# A nanobody against the KH-like domain of Der

The target was the KH-like domain of the GTPase Der from Solidesulfovibrio magneticus.

Target sequence: IRIGTGELNRAMRASLDKHQPPLVNGRRAKFYYLTQAADAPPTFVFFVSDTERVRDSYIKYLENSLRKLFGIATAPVKVVCRASH

Starting nanobody, numbered sequentially along the chain: QVQLVESVGGLVQPGDSLRLSCAASGPTFSIKIMAWFRQVPGKEREFVSHIYSDGDTYYADSVEGRFTISRDSAKRTVYLQMNTLAPEDTAAYYCAALTSEILGVIDPDDVDSWGQGTLVTVSS

In silico complex, binder last:
């Protein structure tokens, strides 16, 4: 499956609004945008303010959101966060 | 530098409606999000609503269903239609612009440009 950057970002806005990143050391990671970097397996890269504030449980939430929104039931999905300065 | 100018606010009665506008000038093509915040004296600025450049909108729980953010992209103007106003809506309203997208709710620290603010008073 291949999903365009515009469609990805529109769909994921609601997921981050519904369940914001948790506070880590008094601040939340800010999520700027995402892209699909690969399609076998589908790999999604989120650009964030600080990767240290992104917990594994939140990455799982993002993965589950992507699966739900785009119908990826059981295939492997990779979610990677990268700092954007 | 993006410049933001809000319309004149006003004094209204409970239940009334009021529409604010905010005109952007300067390098407006760089704007990714326009937003409204409000501030009651003695409190921090609080998020009211924002709109992405593609038209998606988000609202604070306290105003959802009563307030509507919209824009006129030809004139680089954002609007806030405020319906069913109550005394607790009394505040200085600030227009805000961000030159980076942020997924989800934005904080005052994320804002790149602020308007000067305009007072809305809902009589009690």
């Amino acid at each position: 499956i291949r999903i365009g950057t515009g469609e990805l970002n529109r769909a994921m806005r609601a997921s981050l609004d519904k369940h914001q990143p948790p506070l880590v050391n008094g601040r939340r990671a800010k999520f700027y945008y995402l892209t699909q970097a690969a399609d076998a397996p589908p790999t999604f890269v989120f650009f964030v303010s600080d990767t240290e504030r992104v917990r594994d449980s939140y990455i799982k939430y993002l993965e589950n959101s992507l699966r739900k929104l785009f119908g990826i039931a059981t295939a492997p999905v990779k979610v990677v966060c990268r700092a954007s300065h | 530098q993006v410049q933001l100018v809000e319309s004149v606010g006003g004094l209204v009665q409970p239940g009334d409606s009021l529409r604010l506008s905010c005109a952007a000038s300067g390098p407006t093509f760089s704007i990714k999000i326009m937003a409204w915040f409000r501030q009651v004296p003695g409190k921090e600025r609080e998020f009211v609503s924002h709109i992405y450049s593609d038209g998606d909108t988000y609202y604070a729980d306290s105003v959802e269903g009563r307030f509507t953010i919209s824009r006129d992209s030809a004139k680089r103007t954002v609007y806030l239609q405020m319906n069913t106003l109550a005394p607790e809506d009394t505040a200085a309203y600030y227009c805000a612009a961000l030159t980076s997208e942020i997924l989800g709710v934005i904080d005052p620290d994320d804002v790149d440009s602020w308007g000067q603010g305009t007072l809305v008073t809902v009589s009690s």

Nothing here was measured: every structure and every effect on binding was predicted.

## Around the target's R13

We began with L103->I, in the binder's CDR3. The leucine lay against R13 and L16 in the target's helix and against its F31, Y32 and Y33, with a main-chain hydrogen bond to F31. The prediction flagged affinity as down. The variant could not be placed reliably, so we could only suspect that branching close to the backbone sat poorly in this version of the loop. The starting design remained the reference, our best design so far.

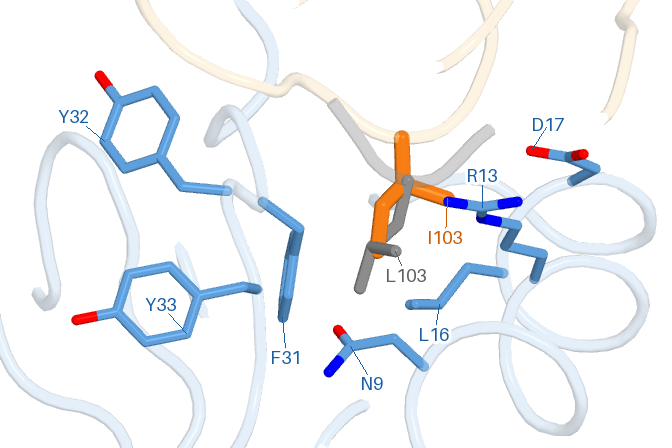
L103->I near the target's R13, L16, F31 and Y32, with the old side chain gray, the new one orange and target residues blue. Throughout, dashed lines are the polar contacts of just the one model drawn; a bond that most other predictions lack is treated as absent in the text.

The next step, D56->W in CDR2, replaced an aspartate that formed salt bridges with the target's R10 and R13. According to the prediction, this variant bound less well than the reference. The tryptophan rested against R13, but those salt bridges were gone, as was the one from the binder's D54 to R10. Aromatic contact apparently did not repay the lost charge pairing.

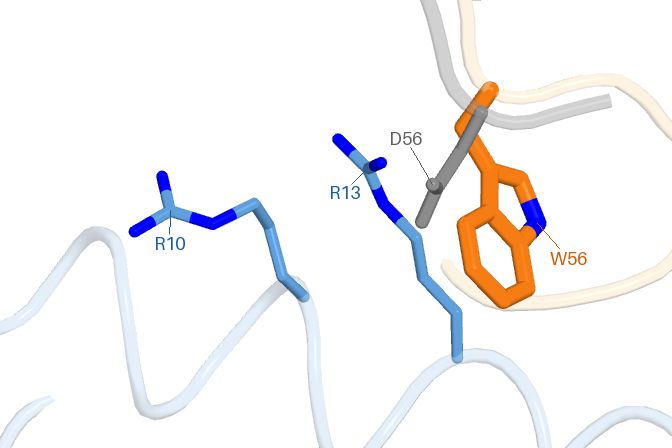
D56->W with the target's R10 and R13.

Then came D54->V. This binder aspartate touched the target's R10 and paired with both R10 and R13. The predicted consequence was much weaker binding, and no dependable complex emerged. Valine has no charge to offer an arginine, so both CDR2 results suggested that this patch of helix preferred acidic partners.

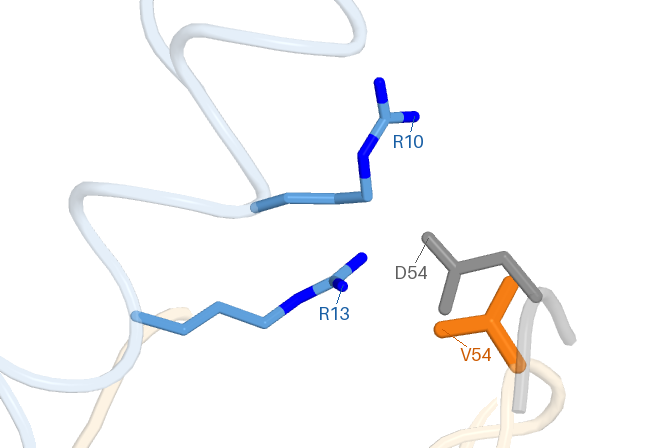
D54->V with the target's R10 and R13.

## CDR3 beside the target's K30 and F31

D107->G removed a binder side chain that formed a salt bridge with K30, in a target loop. The variant's computed affinity fell far below the reference's, and its position on the target was uncertain. Losing the charge was one plausible cause, and the extra backbone freedom of glycine another.

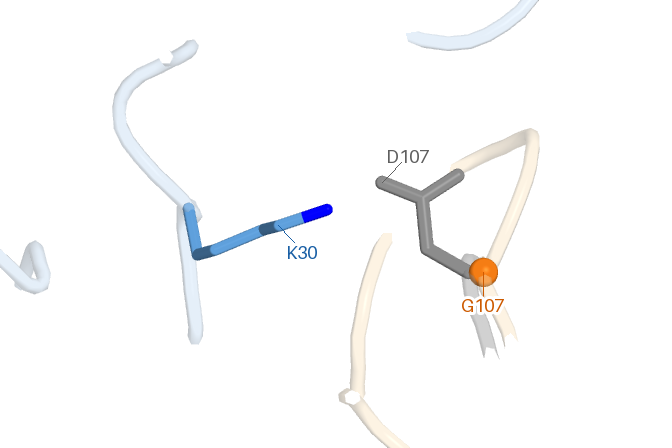
D107->G laid onto the earlier design's pose, with the target's K30.

With G104->V we came to a binder glycine that only grazed the target's R13, L16 and D17. Relative to the reference, the mutation seemed in the model to disfavor complex formation strongly. There was no trustworthy arrangement to inspect, but a branched side chain may have been too bulky so near the helix.

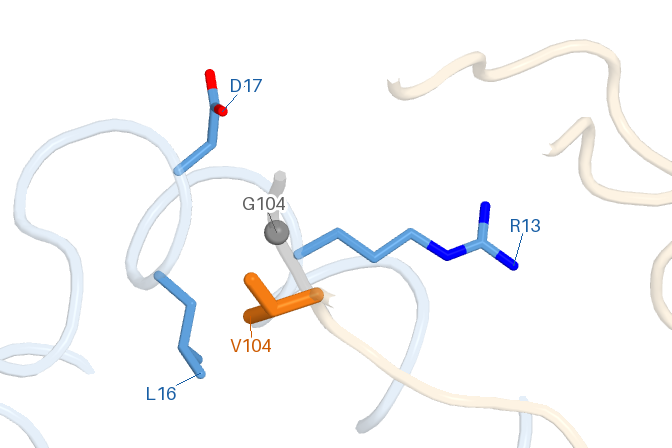
G104->V with the target's R13, L16 and D17.

The following step, G104->S, replaced that same lightly touching glycine. Predicted affinity improved, and this design became the reference. The serine met the target's P21 and F31, and it hydrogen-bonded to the F31 backbone through both its main chain and its side chain. Elsewhere, the binder's L103 reached the target's N9, and its V105 gained a backbone hydrogen bond to K30, while D56 lost its bridge to R10 and I102 its contact with Y32. Serine was probably small enough to fit while helping to fasten CDR3 along the target's backbone.

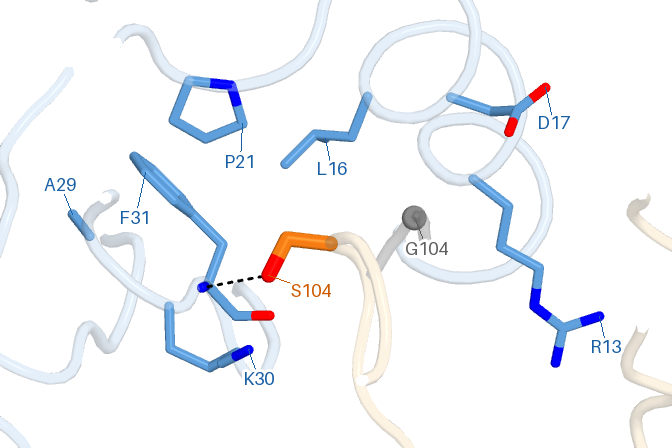
G104->S with the target's L16, P21, K30 and F31.

From there, S104->E exchanged the serine, with its hydrogen bonds to the target's F31, for a longer, acidic residue. The prediction marked affinity as sharply down and gave no clear binding mode. Glutamate may have lacked room, or brought its charge too near the target's D17. We kept the serine.

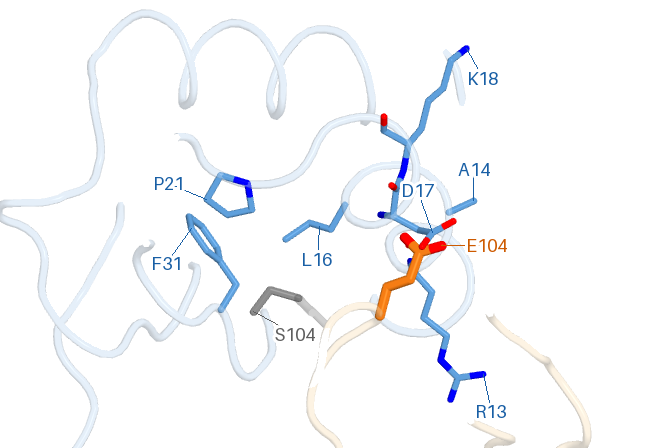
S104->E laid onto the earlier design's pose, with the target's R13, L16, D17 and F31.

Next was L103->M. By now the binder's leucine touched the target's N9, R13, L16, F31, Y32, Y33 and F46, with main-chain hydrogen bonds to F31 and Y32. The methionine variant was predicted to bind less well than the reference. It reached L34 but gave up R13 and Y32, including the Y32 hydrogen bond. The binder's I102 regained Y32, while S104 no longer nestled against F31. A longer, more flexible side chain seemed to shift the loop out of its close fit.

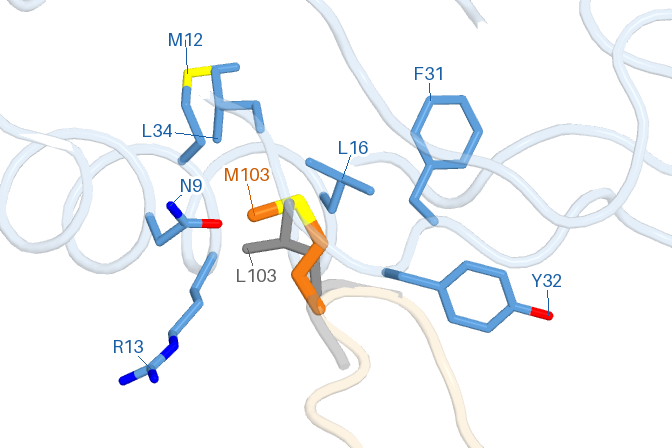
L103->M with the target's R13, L16, F31, Y32 and L34.

One position earlier, I102->F replaced a binder isoleucine that leaned on the target's K30. Here the computed consequence was a large loss of binding, with no convincing placement of the nanobody. The rigid ring may have been too large for the space beside the lysine.

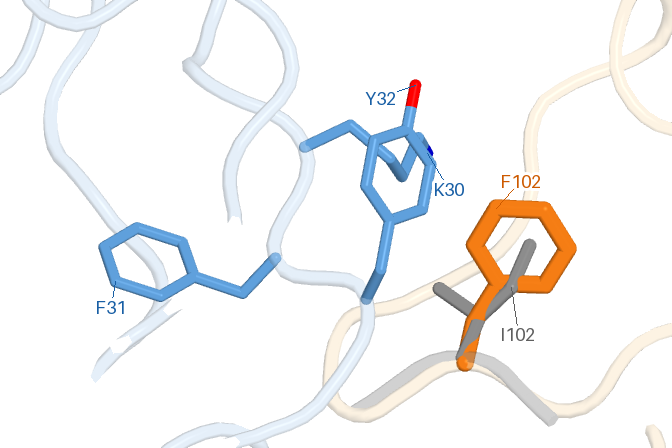
I102->F with the target's K30, F31 and Y32.

D110->Y changed another binder partner of the target's K30, an aspartate that both lay against the lysine and formed a salt bridge with it. This variant's predicted affinity was far lower than the reference's, and the complex was left ill defined. Tyrosine removed a charge and added bulk, and either could have been responsible.

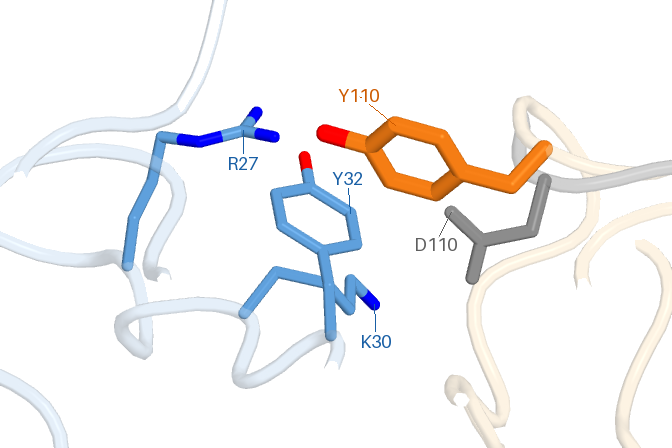
D110->Y laid onto the earlier design's pose, with the target's R27, K30 and Y32.

We then revisited L103->I, now with S104 alongside and the leucine touching the target's helix, F31 and nearby strand residues. Relative to the reference, the mutation was predicted to disfavor the complex heavily. Again no reliable structure emerged to explain why. Serine at 104 had not, by itself, made the loop receptive to isoleucine.

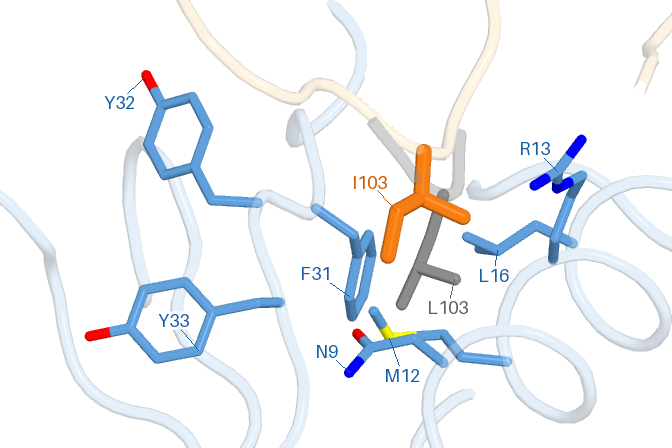
L103->I with the target's N9, M12, L16, F31 and Y32.

## The flanking contacts of CDR2 and CDR3

Back in CDR2, Y58->H replaced a tyrosine lying against R13 and D17 of the target's helix. Predicted affinity was badly compromised, and the model could not settle on a position for the binder. Histidine's smaller, more polar ring probably covered this stretch less well.

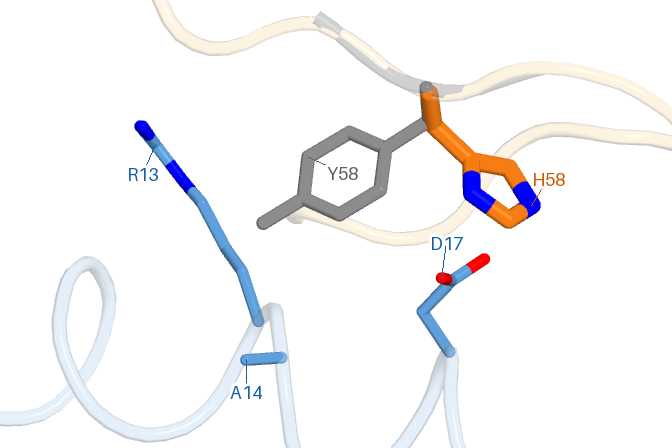
Y58->H laid onto the earlier design's pose, with the target's R13, A14 and D17.

D110->E lengthened the binder aspartate paired with the target's K30 by a single methylene, keeping its charge. The calculation flagged a steep drop in affinity and offered no credible complex. Taken with the tyrosine result, this suggested that position 110 depended on aspartate's short reach, and that negative charge alone was not enough.

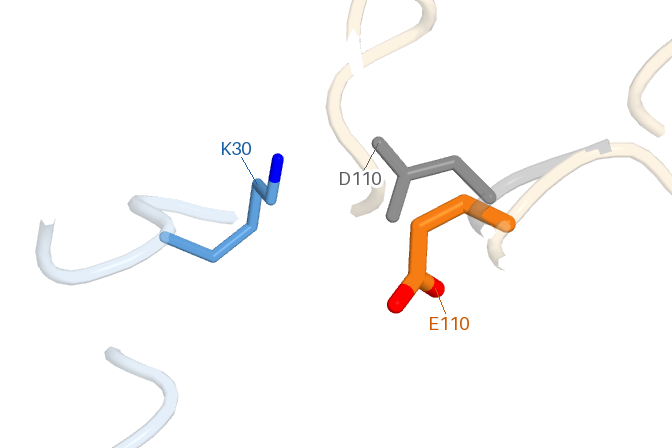
D110->E laid onto the earlier design's pose, with the target's K30.

V105->Q concerned a CDR3 valine that touched the target's Q20 and made a backbone hydrogen bond to K30. According to the prediction, the variant bound better than the reference, and so took its place. The glutamine kept the bond to K30 and traded simple contact with Q20 for a hydrogen bond. A polar residue likely suited this polar target loop better. We now carried G104->S/V105->Q forward.

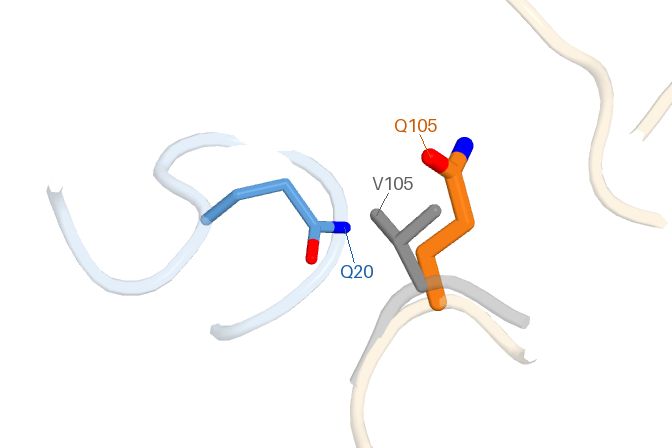
V105->Q with the target's Q20.

In the next step, Y52->L replaced a CDR2 tyrosine that lay on the target's R13. The modelled consequence was far poorer binding, without a well-defined complex. An aromatic face can pair favorably with arginine's flat, charged end, and leucine could offer no equivalent.

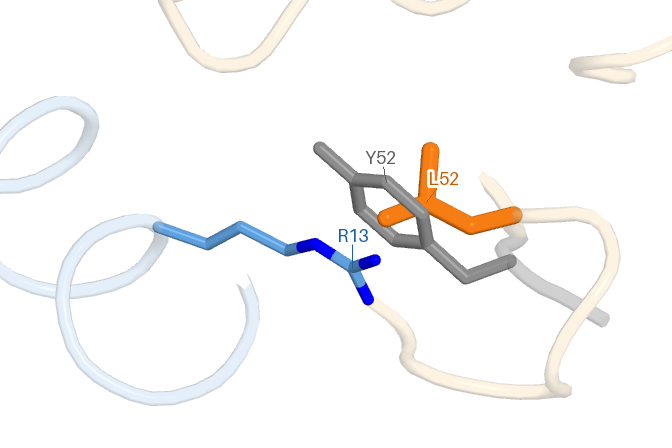
Y52->L with the target's R13.

S104->E returned, this time beside Q105, again replacing the binder serine bonded to the target's F31 backbone. The variant's computed affinity dropped far below the reference's, and its placement was once more doubtful. The new neighbor had apparently made the site no more hospitable to a long acidic side chain.

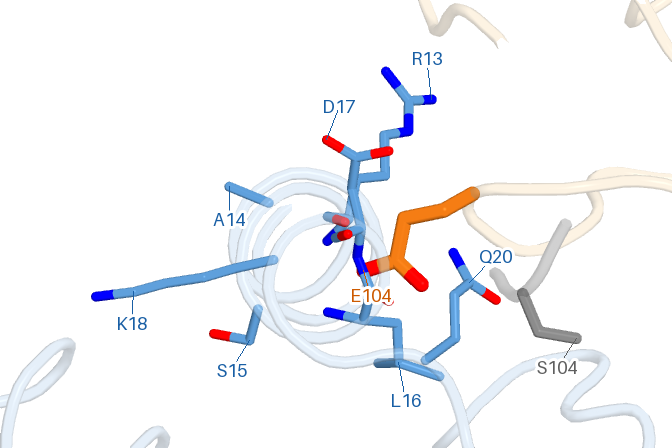
S104->E laid onto the earlier design's pose, with the target's L16, D17 and Q20.

Y52->Q put a polar amide in place of the binder tyrosine resting on the target's R13. Against the reference, this mutation seemed in the prediction to work strongly against complex formation, and it yielded no secure structure. Since neither a hydrophobic nor a polar substitute had served, the ring itself was probably what mattered.

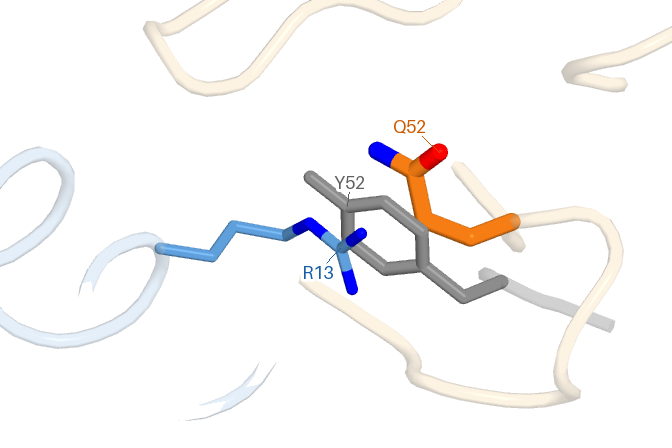
Y52->Q with the target's R13.

## The center of CDR3

L103->I came up again, in a loop now holding both S104 and Q105. The binder's leucine touched the target's N9, M12, R13, L16, F31, Y32, Y33 and F46, with main-chain hydrogen bonds to F31 and Y32. Predicted affinity improved, and the variant became the reference. Isoleucine kept those hydrogen bonds and most of the packing, but let go of N9, M12 and F46. In CDR2, D54 regained its salt bridge to the target's R10, and D56 came to rest against that arginine.

Only Q105 distinguished this attempt from the previous one, so the value of isoleucine appeared to depend on its neighbors. The binder may have settled in a way that helped CDR2, but the contacts did not really explain the reversal.

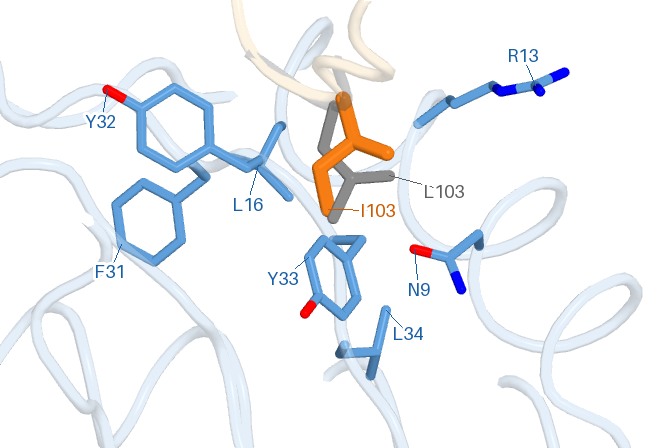
L103->I with the target's R13, L16, F31, Y32 and Y33.

S104->R then put a long, basic side chain where the binder's serine touched the target's F31 and bonded to its backbone. The prediction flagged affinity as far down, with no dependable binding geometry, and the serine stayed. Valine, glutamate and arginine had all fared badly here despite their different chemistry, which pointed to size as the likely limit.

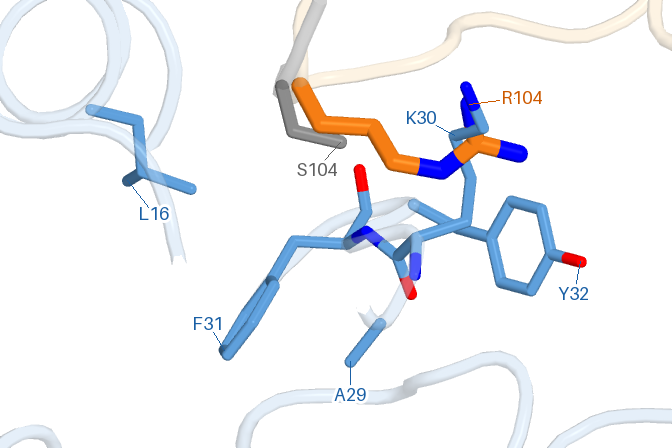
S104->R laid onto the earlier design's pose, with the target's L16, K30 and F31.

## What this target wanted from a binder

The best design overall carried L103->I/G104->S/V105->Q. It was predicted to bind far better than the starting nanobody, and its interface was modelled with confidence.

Final sequence: QVQLVESVGGLVQPGDSLRLSCAASGPTFSIKIMAWFRQVPGKEREFVSHIYSDGDTYYADSVEGRFTISRDSAKRTVYLQMNTLAPEDTAAYYCAALTSEIISQIDPDDVDSWGQGTLVTVSS

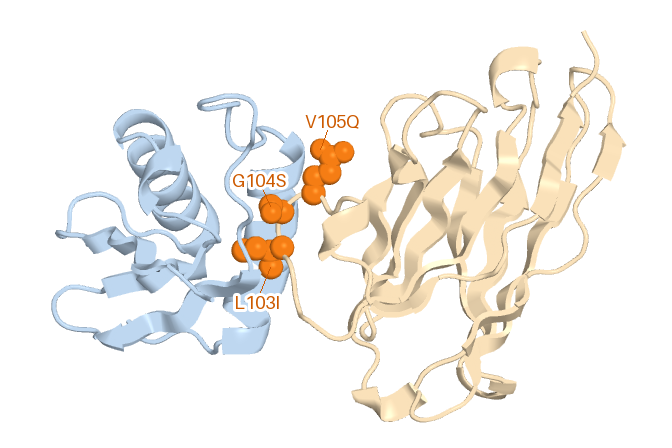
The whole final complex, with the target pale blue, the binder pale orange and the side chains that differ from the start as orange spheres.

At the center, the predictions favored a CDR3 whose backbone hydrogen-bonded along the target's K30, F31 and Y32. Binder position 103 needed a branched hydrophobic residue between the helix and the strand, with isoleucine preferred to leucine only once Q105 was present. Position 104 did best with a small serine bonding to the F31 backbone, and 105 with a glutamine bonding to Q20.

Around that center, they favored matching the target's positive charges. The binder's D54 and D56 paired with R10 and R13, while Y52 covered R13 and Y58 lay along R13, A14 and D17. The binder's D107 and D110 held the target's K30, with I102 resting against K30 and Y32.

The changes to avoid, by these predictions, were removing those aspartates, lengthening the one at 110, replacing either tyrosine, and putting a ring at 102, methionine at 103 or anything bulkier than serine at 104. Even a swap as modest as leucine to isoleucine had to be judged in the loop that surrounded it.